Client: Which surface of the bacterial ribonuclease VapC does this 63-residue minibinder cover?

The target sequence is: MNRLILLDTGPLVALLNGRDKYHEWAKLQWAQVAPPFLTCESVLSEACFLLRAVRGGSAAVMELLARRVVEAAFHLEDHIEPVARLLRKYADVPMSPADGCLVRMAELSAESTILTLDRDFRLYRKSGRHIVPAIMPQES

The starting binder is: MTPIEREGARLFELDAEAFLAAIDVLRRHMQDPGNPAIARELDEAFGHLFAVNREGQRVAALQ

A model of the two together, with the target as the first chain:
Amino acid sequence: MNRLILLDTGPLVALLNGRDKYHEWAKLQWAQVAPPFLTCESVLSEACFLLRAVRGGSAAVMELLARRVVEAAFHLEDHIEPVARLLRKYADVPMSPADGCLVRMAELSAESTILTLDRDFRLYRKSGRHIVPAIMPQES
Amino acid sequence: MTPIEREGARLFELDAEAFLAAIDVLRRHMQDPGNPAIARELDEAFGHLFAVNREGQRVAALQ
Repeated sequence: MNRLILLDTGPLVALLNGRDKYHEWAKLQWAQVAPPFLTCESVLSEACFLLRAVRGGSAAVMELLARRVVEAAFHLEDHIEPVARLLRKYADVPMSPADGCLVRMAELSAESTILTLDRDFRLYRKSGRHIVPAIMPQES
Repeated sequence: MTPIEREGARLFELDAEAFLAAIDVLRRHMQDPGNPAIARELDEAFGHLFAVNREGQRVAALQ
């Protein structure tokens, strides 16, 4: 299937950390779409940090990249001003740099969907006014 | 559902099983990174995953 998934930090951490509340949910979502999952370096850095207490967490993130399951497909250097505008627009949320990069990637890819645990993606808009398509867990 | 759509759905299911198996091996590797038997399992699991994924991508491209 030719679905383009933009990967946020939460589901990446949840996949690799068997104690994560959303571990089983993440496995199901990851299994629904063929690799690669596209992301940005900000997400990868956040994931490695959050996995620092998980044995082999950073190495596992790197393994997913080396095996091309995950791909860092965003060159921030080329998108500074659009991302800076998003960060200013959503400063009160606040939007993280990772979220800003993911929303920018969604602006560049009309057929993409963001995989996330973060409900704040319901607040963000791409290309000014458009909903950012997102997959996230159902609220309890 | 057309025969091509049904075959594509079947290949997607195989991708899911191969992916989950590869992740299980990866998580075992995380617990024992110096184990050469697990390292070989990791290579085999991801090799299988990519063989299944290539077949699925070929079917999708034909549509």

Consultant: Its first helix lies across target L15, L16, W30 and A31 and reaches A60, E63 and L64. Its second meets the target around R67 to V69. The structures and binding outcomes here are all predictions, with no measurements behind them. Each step mutates the best binder so far, called the parent.

Client: How does the L26→I variant fare against the target compared with the parent?

Consultant: It is predicted to fare far worse, so the parent stays. Binder L26 rests against target A60, E63 and L64, whereas the variant has no reliable placement. Isoleucine is similarly hydrophobic but branches closer to the backbone, so shape may be the problem.

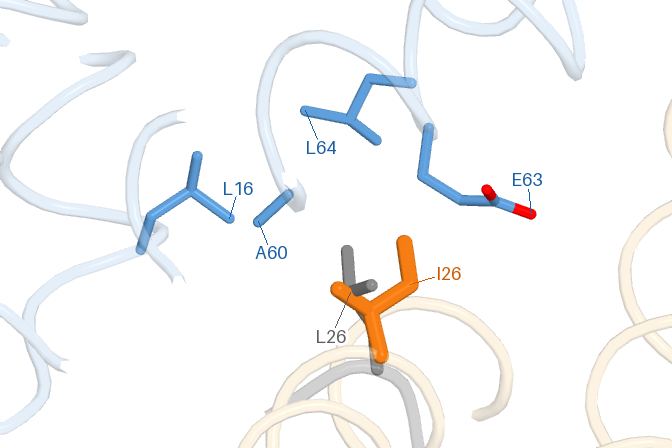
Binder L26→I, with the old side chain gray, the new one orange, and target L16, A60, E63 and L64 blue. Each close-up shows one of several predicted models, with close polar atoms joined by dashes; the text counts only contacts that most of the models share.

Client: Would swapping the parent for L26→Y/F46→V improve our hit?

Consultant: No, a large predicted setback. In the parent, L26 meets the target helix bearing L64, and binder F46 covers target R67 and V69. Tyrosine may crowd the first site and valine underfill the second, but the variant's position is too uncertain to tell.

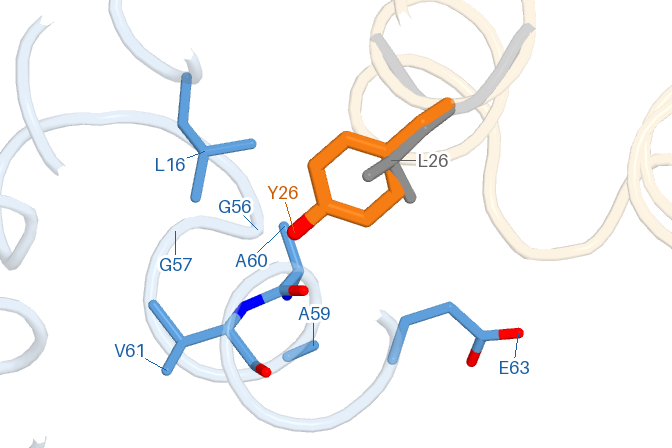
L26→Y, overlaid on the parent's pose, near target L16, G56, A60 and E63.

Client: What's the binding outcome of R27→H/Q31→E?

Consultant: A predicted improvement, and this becomes the parent. Binder R27 leans on target H23. After a shift in pose, H27 instead touches target L16 and hydrogen-bonds to the backbone of L15. Binder position 31 only grazes target R55, before and after. The contacts point to histidine fitting better, though the paired mutations leave the credit unsettled.

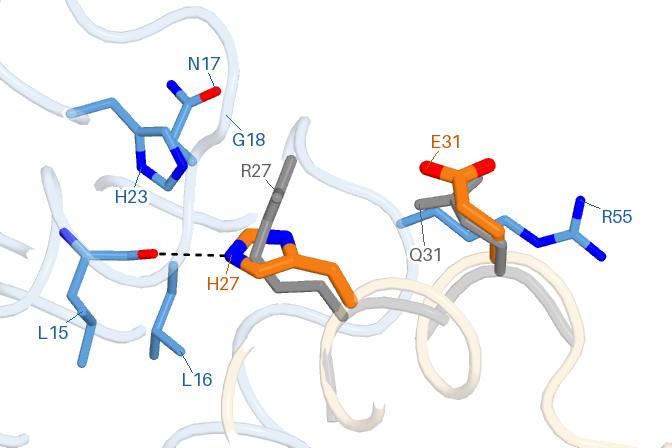
R27→H/Q31→E with target L15, L16, H23 and R55.

Client: True or false: with L49→Y, the binder is no longer expected to bind as well as the parent.

Consultant: False; predicted binding is far better, and Y49 is carried forward. Leucine makes no consistent target contact, while tyrosine lies against target P35. Binder N53 also gains P35, and binder F12 trades target A34 for Q32. Aromatic rings often sit well on proline, which plausibly secures the second helix.

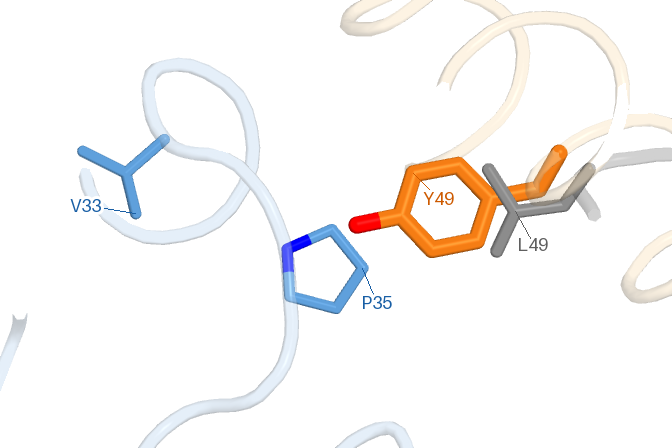
L49→Y beside target V33 and P35.

Client: Any binding benefit from A16→L/M30→G?

Consultant: None. The pair is a severe predicted liability. Binder A16 sits against target A31, and binder M30 against target A60, but the variant yields no trustworthy complex. Glycine removes a hydrophobic side chain and tends to loosen helices, while leucine may crowd a close contact. Either could contribute.

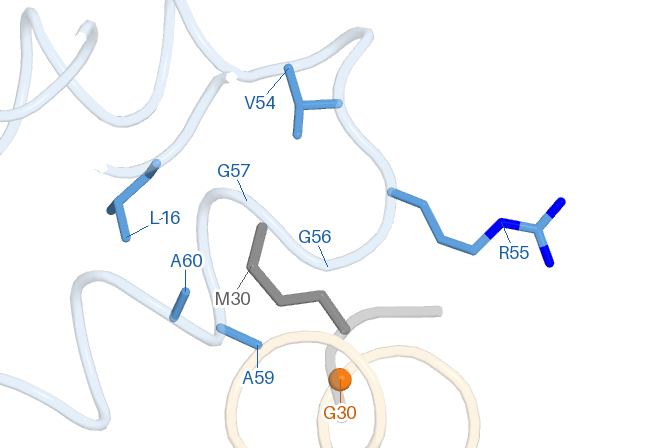
M30→G near target L16, G56 and A60.

Client: How does D43→K compare with the parent?

Consultant: It fares worse in the prediction. Binder D43 forms a salt bridge with target R67. Lysine still touches that arginine but puts positive charge beside positive charge, and binder L42 loses its own contact with it. Exchanging attraction for repulsion is the likely cost.

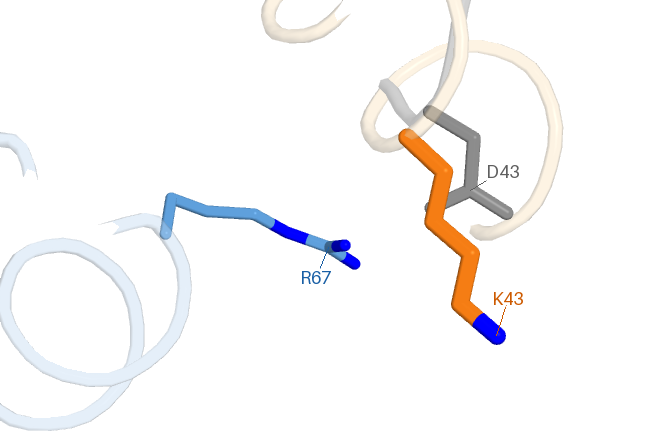
D43→K beside target R67.

Client: Would Y49→I be an upgrade on the parent?

Consultant: No, it is a major computed setback. Isoleucine merely brushes target P35 and V69, and the pose moves. Binder L14 picks up target A31 and A34, but binder F12, F19 and L42 lose target Q32, L15 and E63, respectively. Leucine and isoleucine both trail tyrosine here, suggesting that reach or a flat ring matters beyond hydrophobicity.

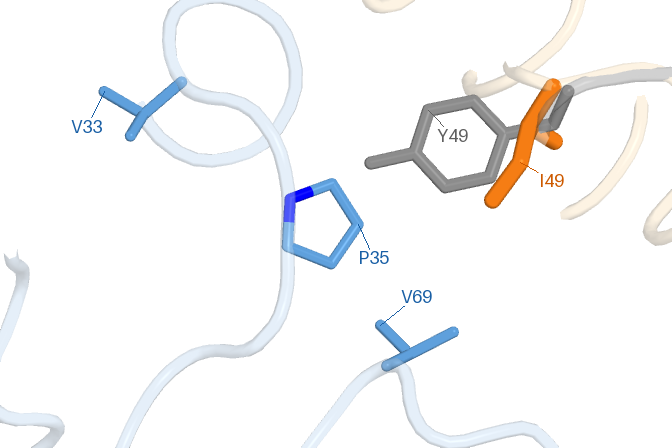
Y49→I with target V33, P35 and V69.

Client: What happens to binding with M30→D?

Consultant: A large predicted reduction. The parent's methionine lies on target A60, while the aspartate variant finds no dependable binding mode. A short, charged side chain probably suits this nonpolar spot poorly, since burying a carboxylate without a partner is costly.

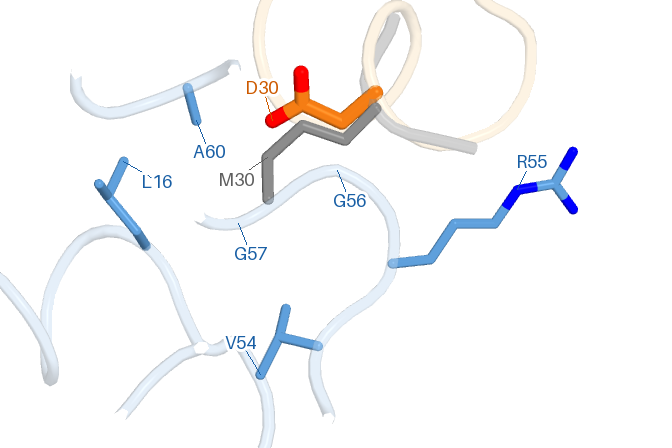
M30→D near target L16, R55, G56 and A60.

Client: True or false: A16→W leaves predicted binding below the parent's.

Consultant: True, it is expected to bind less well. Alanine touches only target A31, while tryptophan also reaches L28 and Q32, so the contacts alone don't explain the loss. The bulky ring may fit awkwardly where the two proteins approach closely.

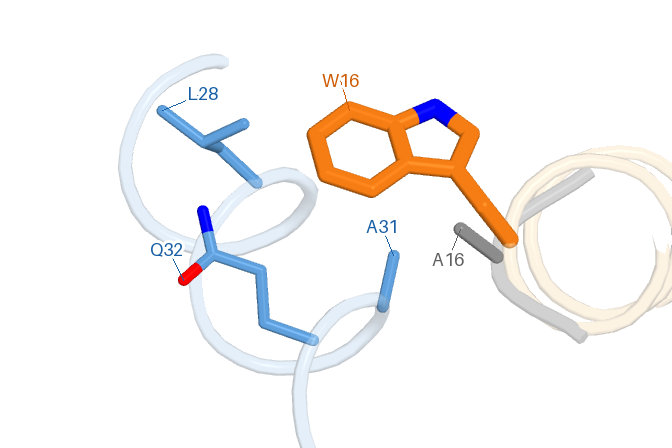
A16→W with target L28, A31 and Q32.

Client: Does binding gain anything from D15→R?

Consultant: Yes, a predicted benefit, and R15 joins the parent. Aspartate hardly reaches target A31, whereas arginine lies against target A34. Binder F50 also gains target R67. No new salt bridge appears, so the advantage may come from arginine's long side chain more than its charge.

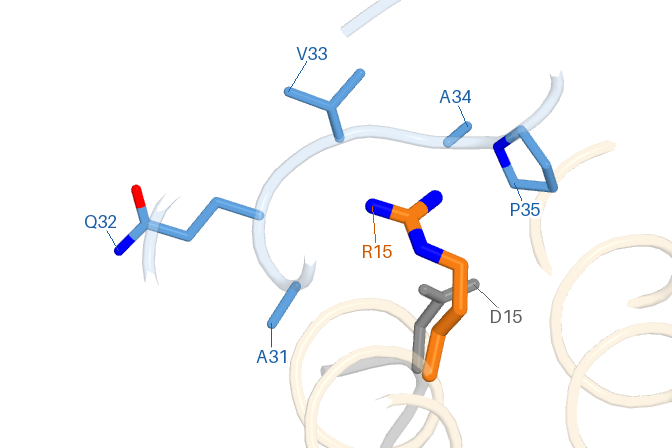
D15→R beside the target stretch from A31 to P35.

Client: How does F19→Y fare relative to the parent?

Consultant: Worse, by prediction. Binder F19 nestles among target L15, W30 and A31. Tyrosine keeps the latter two but loses the leucine. Its added hydroxyl is probably hard to accommodate in this hydrophobic patch.

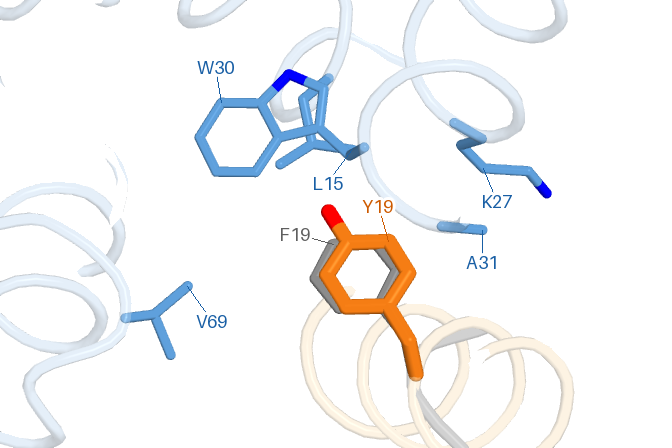
F19→Y among target L15, K27, W30, A31 and V69.

Client: Would replacing the parent with F50→M improve matters?

Consultant: No, the predicted change is lateral, so F50 stays. Phenylalanine spans target P35, R67 and V69, and methionine keeps only P35. Binder H27, F46 and Y49 gain target H23, L64 and V69, respectively, while binder L42 loses target E63. These adjustments may offset the missing ring.

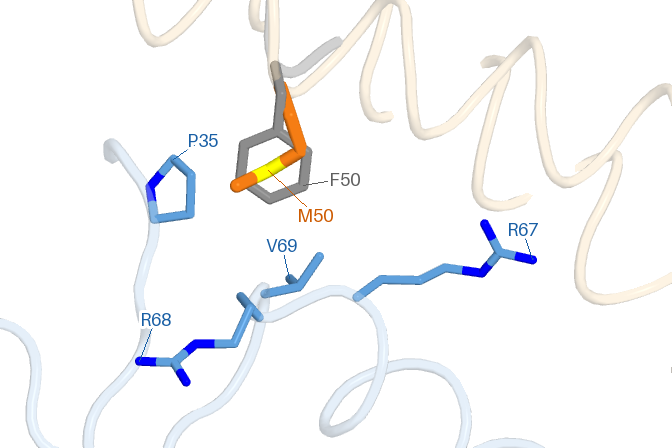
F50→M with target P35, R67, R68 and V69.

Client: What's the outcome for binding with F19→S/F50→W?

Consultant: A predicted reduction. Serine retains target A31 but gives up L15 and W30. Tryptophan touches target P35 and R68 and hydrogen-bonds to the backbone of R67, leaving V69. Binder I23, H27 and F46 add contacts too. I suspect the vacated hydrophobic patch outweighs those gains, though neither mutation is isolated.

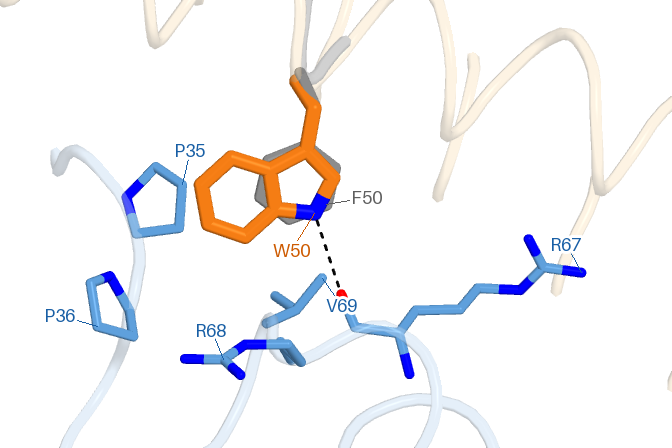
F50→W near target P35, R67, R68 and V69.

Client: True or false: with R15→G/L26→I, modelled binding no longer matches the parent's.

Consultant: True, it is modelled as weaker. Glycine loses target A34 and only skims A31, while isoleucine keeps target E63 but loses L64. Binder L42 also parts from target E63 and R67. I26 can therefore appear in a defined complex in this background, but both mutations thin the interface and may share the blame.

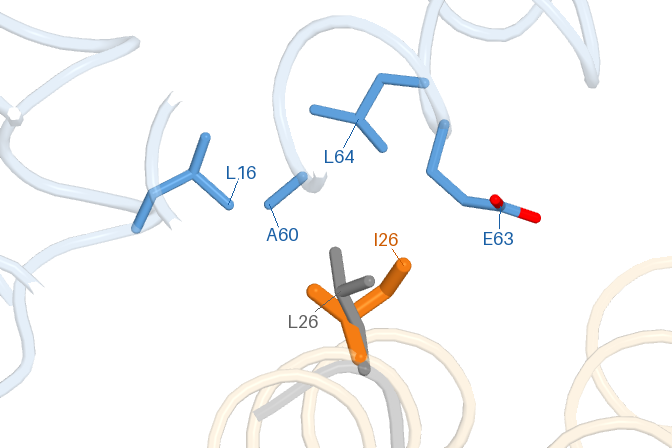
L26→I with target L16, A60, E63 and L64.

Client: Any benefit to binding from H27→L/E31→D?

Consultant: No benefit and no harm predicted, so the parent stands. Leucine keeps target L16 but cannot hydrogen-bond to the L15 backbone. Binder position 31 still scarcely meets target R55, and binder D24 gains a salt bridge to target K27. Histidine's hydrogen bond seems dispensable, or at least replaceable.

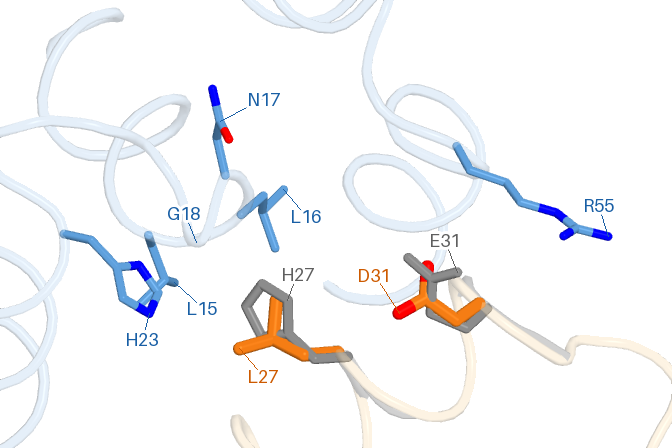
H27→L/E31→D with target L15, L16, H23 and R55.

Client: Could you describe how E31→N compares with the parent?

Consultant: It is predicted to fare about equally and is not kept. A glancing contact with target R55 becomes a hydrogen bond from the binder's backbone. Such a bond requires no particular side chain and apparently adds little here.

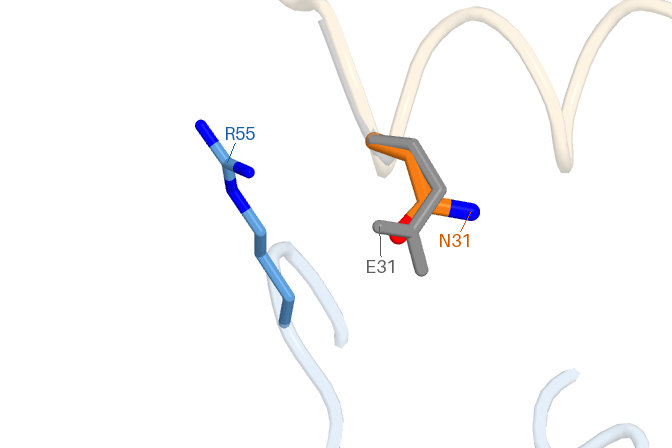
E31→N beside target R55.

Client: Would switching to E31→D alone improve our hit?

Consultant: No, it is a sideways move in the prediction. Where glutamate only grazes target R55, aspartate hydrogen-bonds to it through its own backbone. With glutamate, asparagine and aspartate ranking alike, neither length nor negative charge seems important at this position.

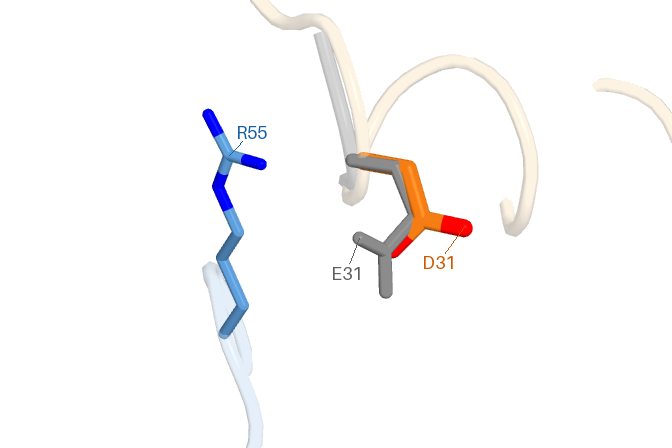
E31→D beside target R55.

Client: What does R15→L/D43→W do to binding?

Consultant: It brings a steep predicted reduction, with no credible placement on the target. The mutations replace the arginine lying on target A34 and the aspartate paired with target R67. Losing that salt bridge is a plausible cause, given D43→K, but the two effects cannot be separated.

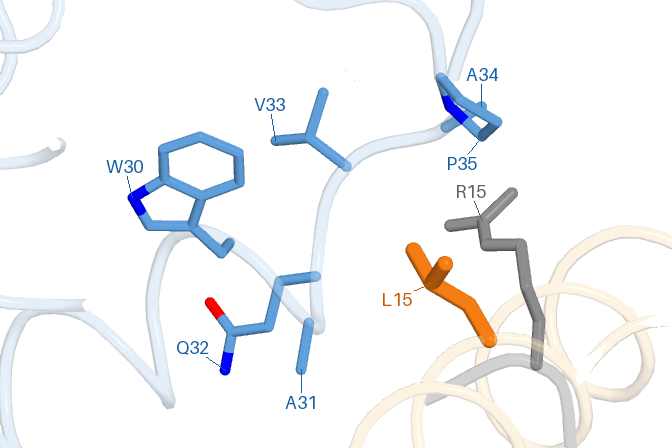
Binder R15→L, overlaid on the parent's pose, beside target W30 to P35.

Client: Which design comes out best overall?

Consultant: The one carrying D15→R/R27→H/Q31→E/L49→Y. It is predicted to bind far better than the start, with a confidently modelled interface.

Its sequence is: MTPIEREGARLFELRAEAFLAAIDVLHRHMEDPGNPAIARELDEAFGHYFAVNREGQRVAALQ

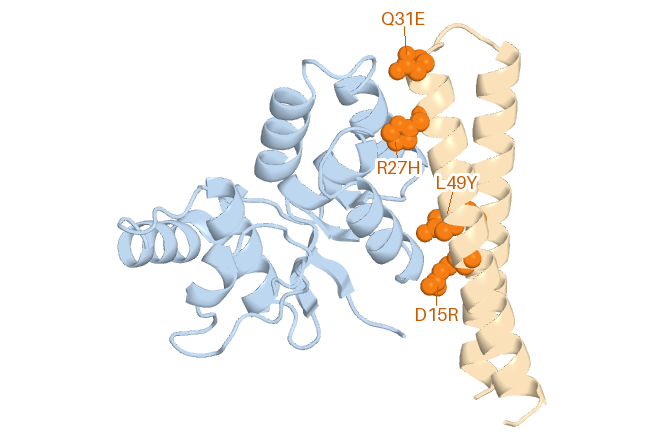
The whole final complex, with the target pale blue, the binder pale orange and the side chains that differ from the start as orange spheres.

Client: So what does this target want from a binder?

Consultant: The predictions favor closely fitted hydrophobic contacts along the binder's first helix: phenylalanine at 19 for target L15 and W30, leucine at 26 for target E63 and L64, and methionine at 30 for target A60. They prefer a small alanine at 16, facing target A31, and a long arginine at 15, reaching target A34.

On the second helix, they favor tyrosine at 49 against target P35 and aspartate at 43 opposite target R67, with binder F46 covering R67 and V69. There is latitude elsewhere in the binder: methionine serves at 50, several polar residues at 31, and leucine at 27, at least alongside D31.

They disfavor positive charge at binder position 43, aspartate at 30, a hydroxyl on the ring at 19, a bulky ring at 16, and isoleucine at 26 or 49. Extra contacts alone do not ensure better predicted binding; shape and charge also need to suit the site.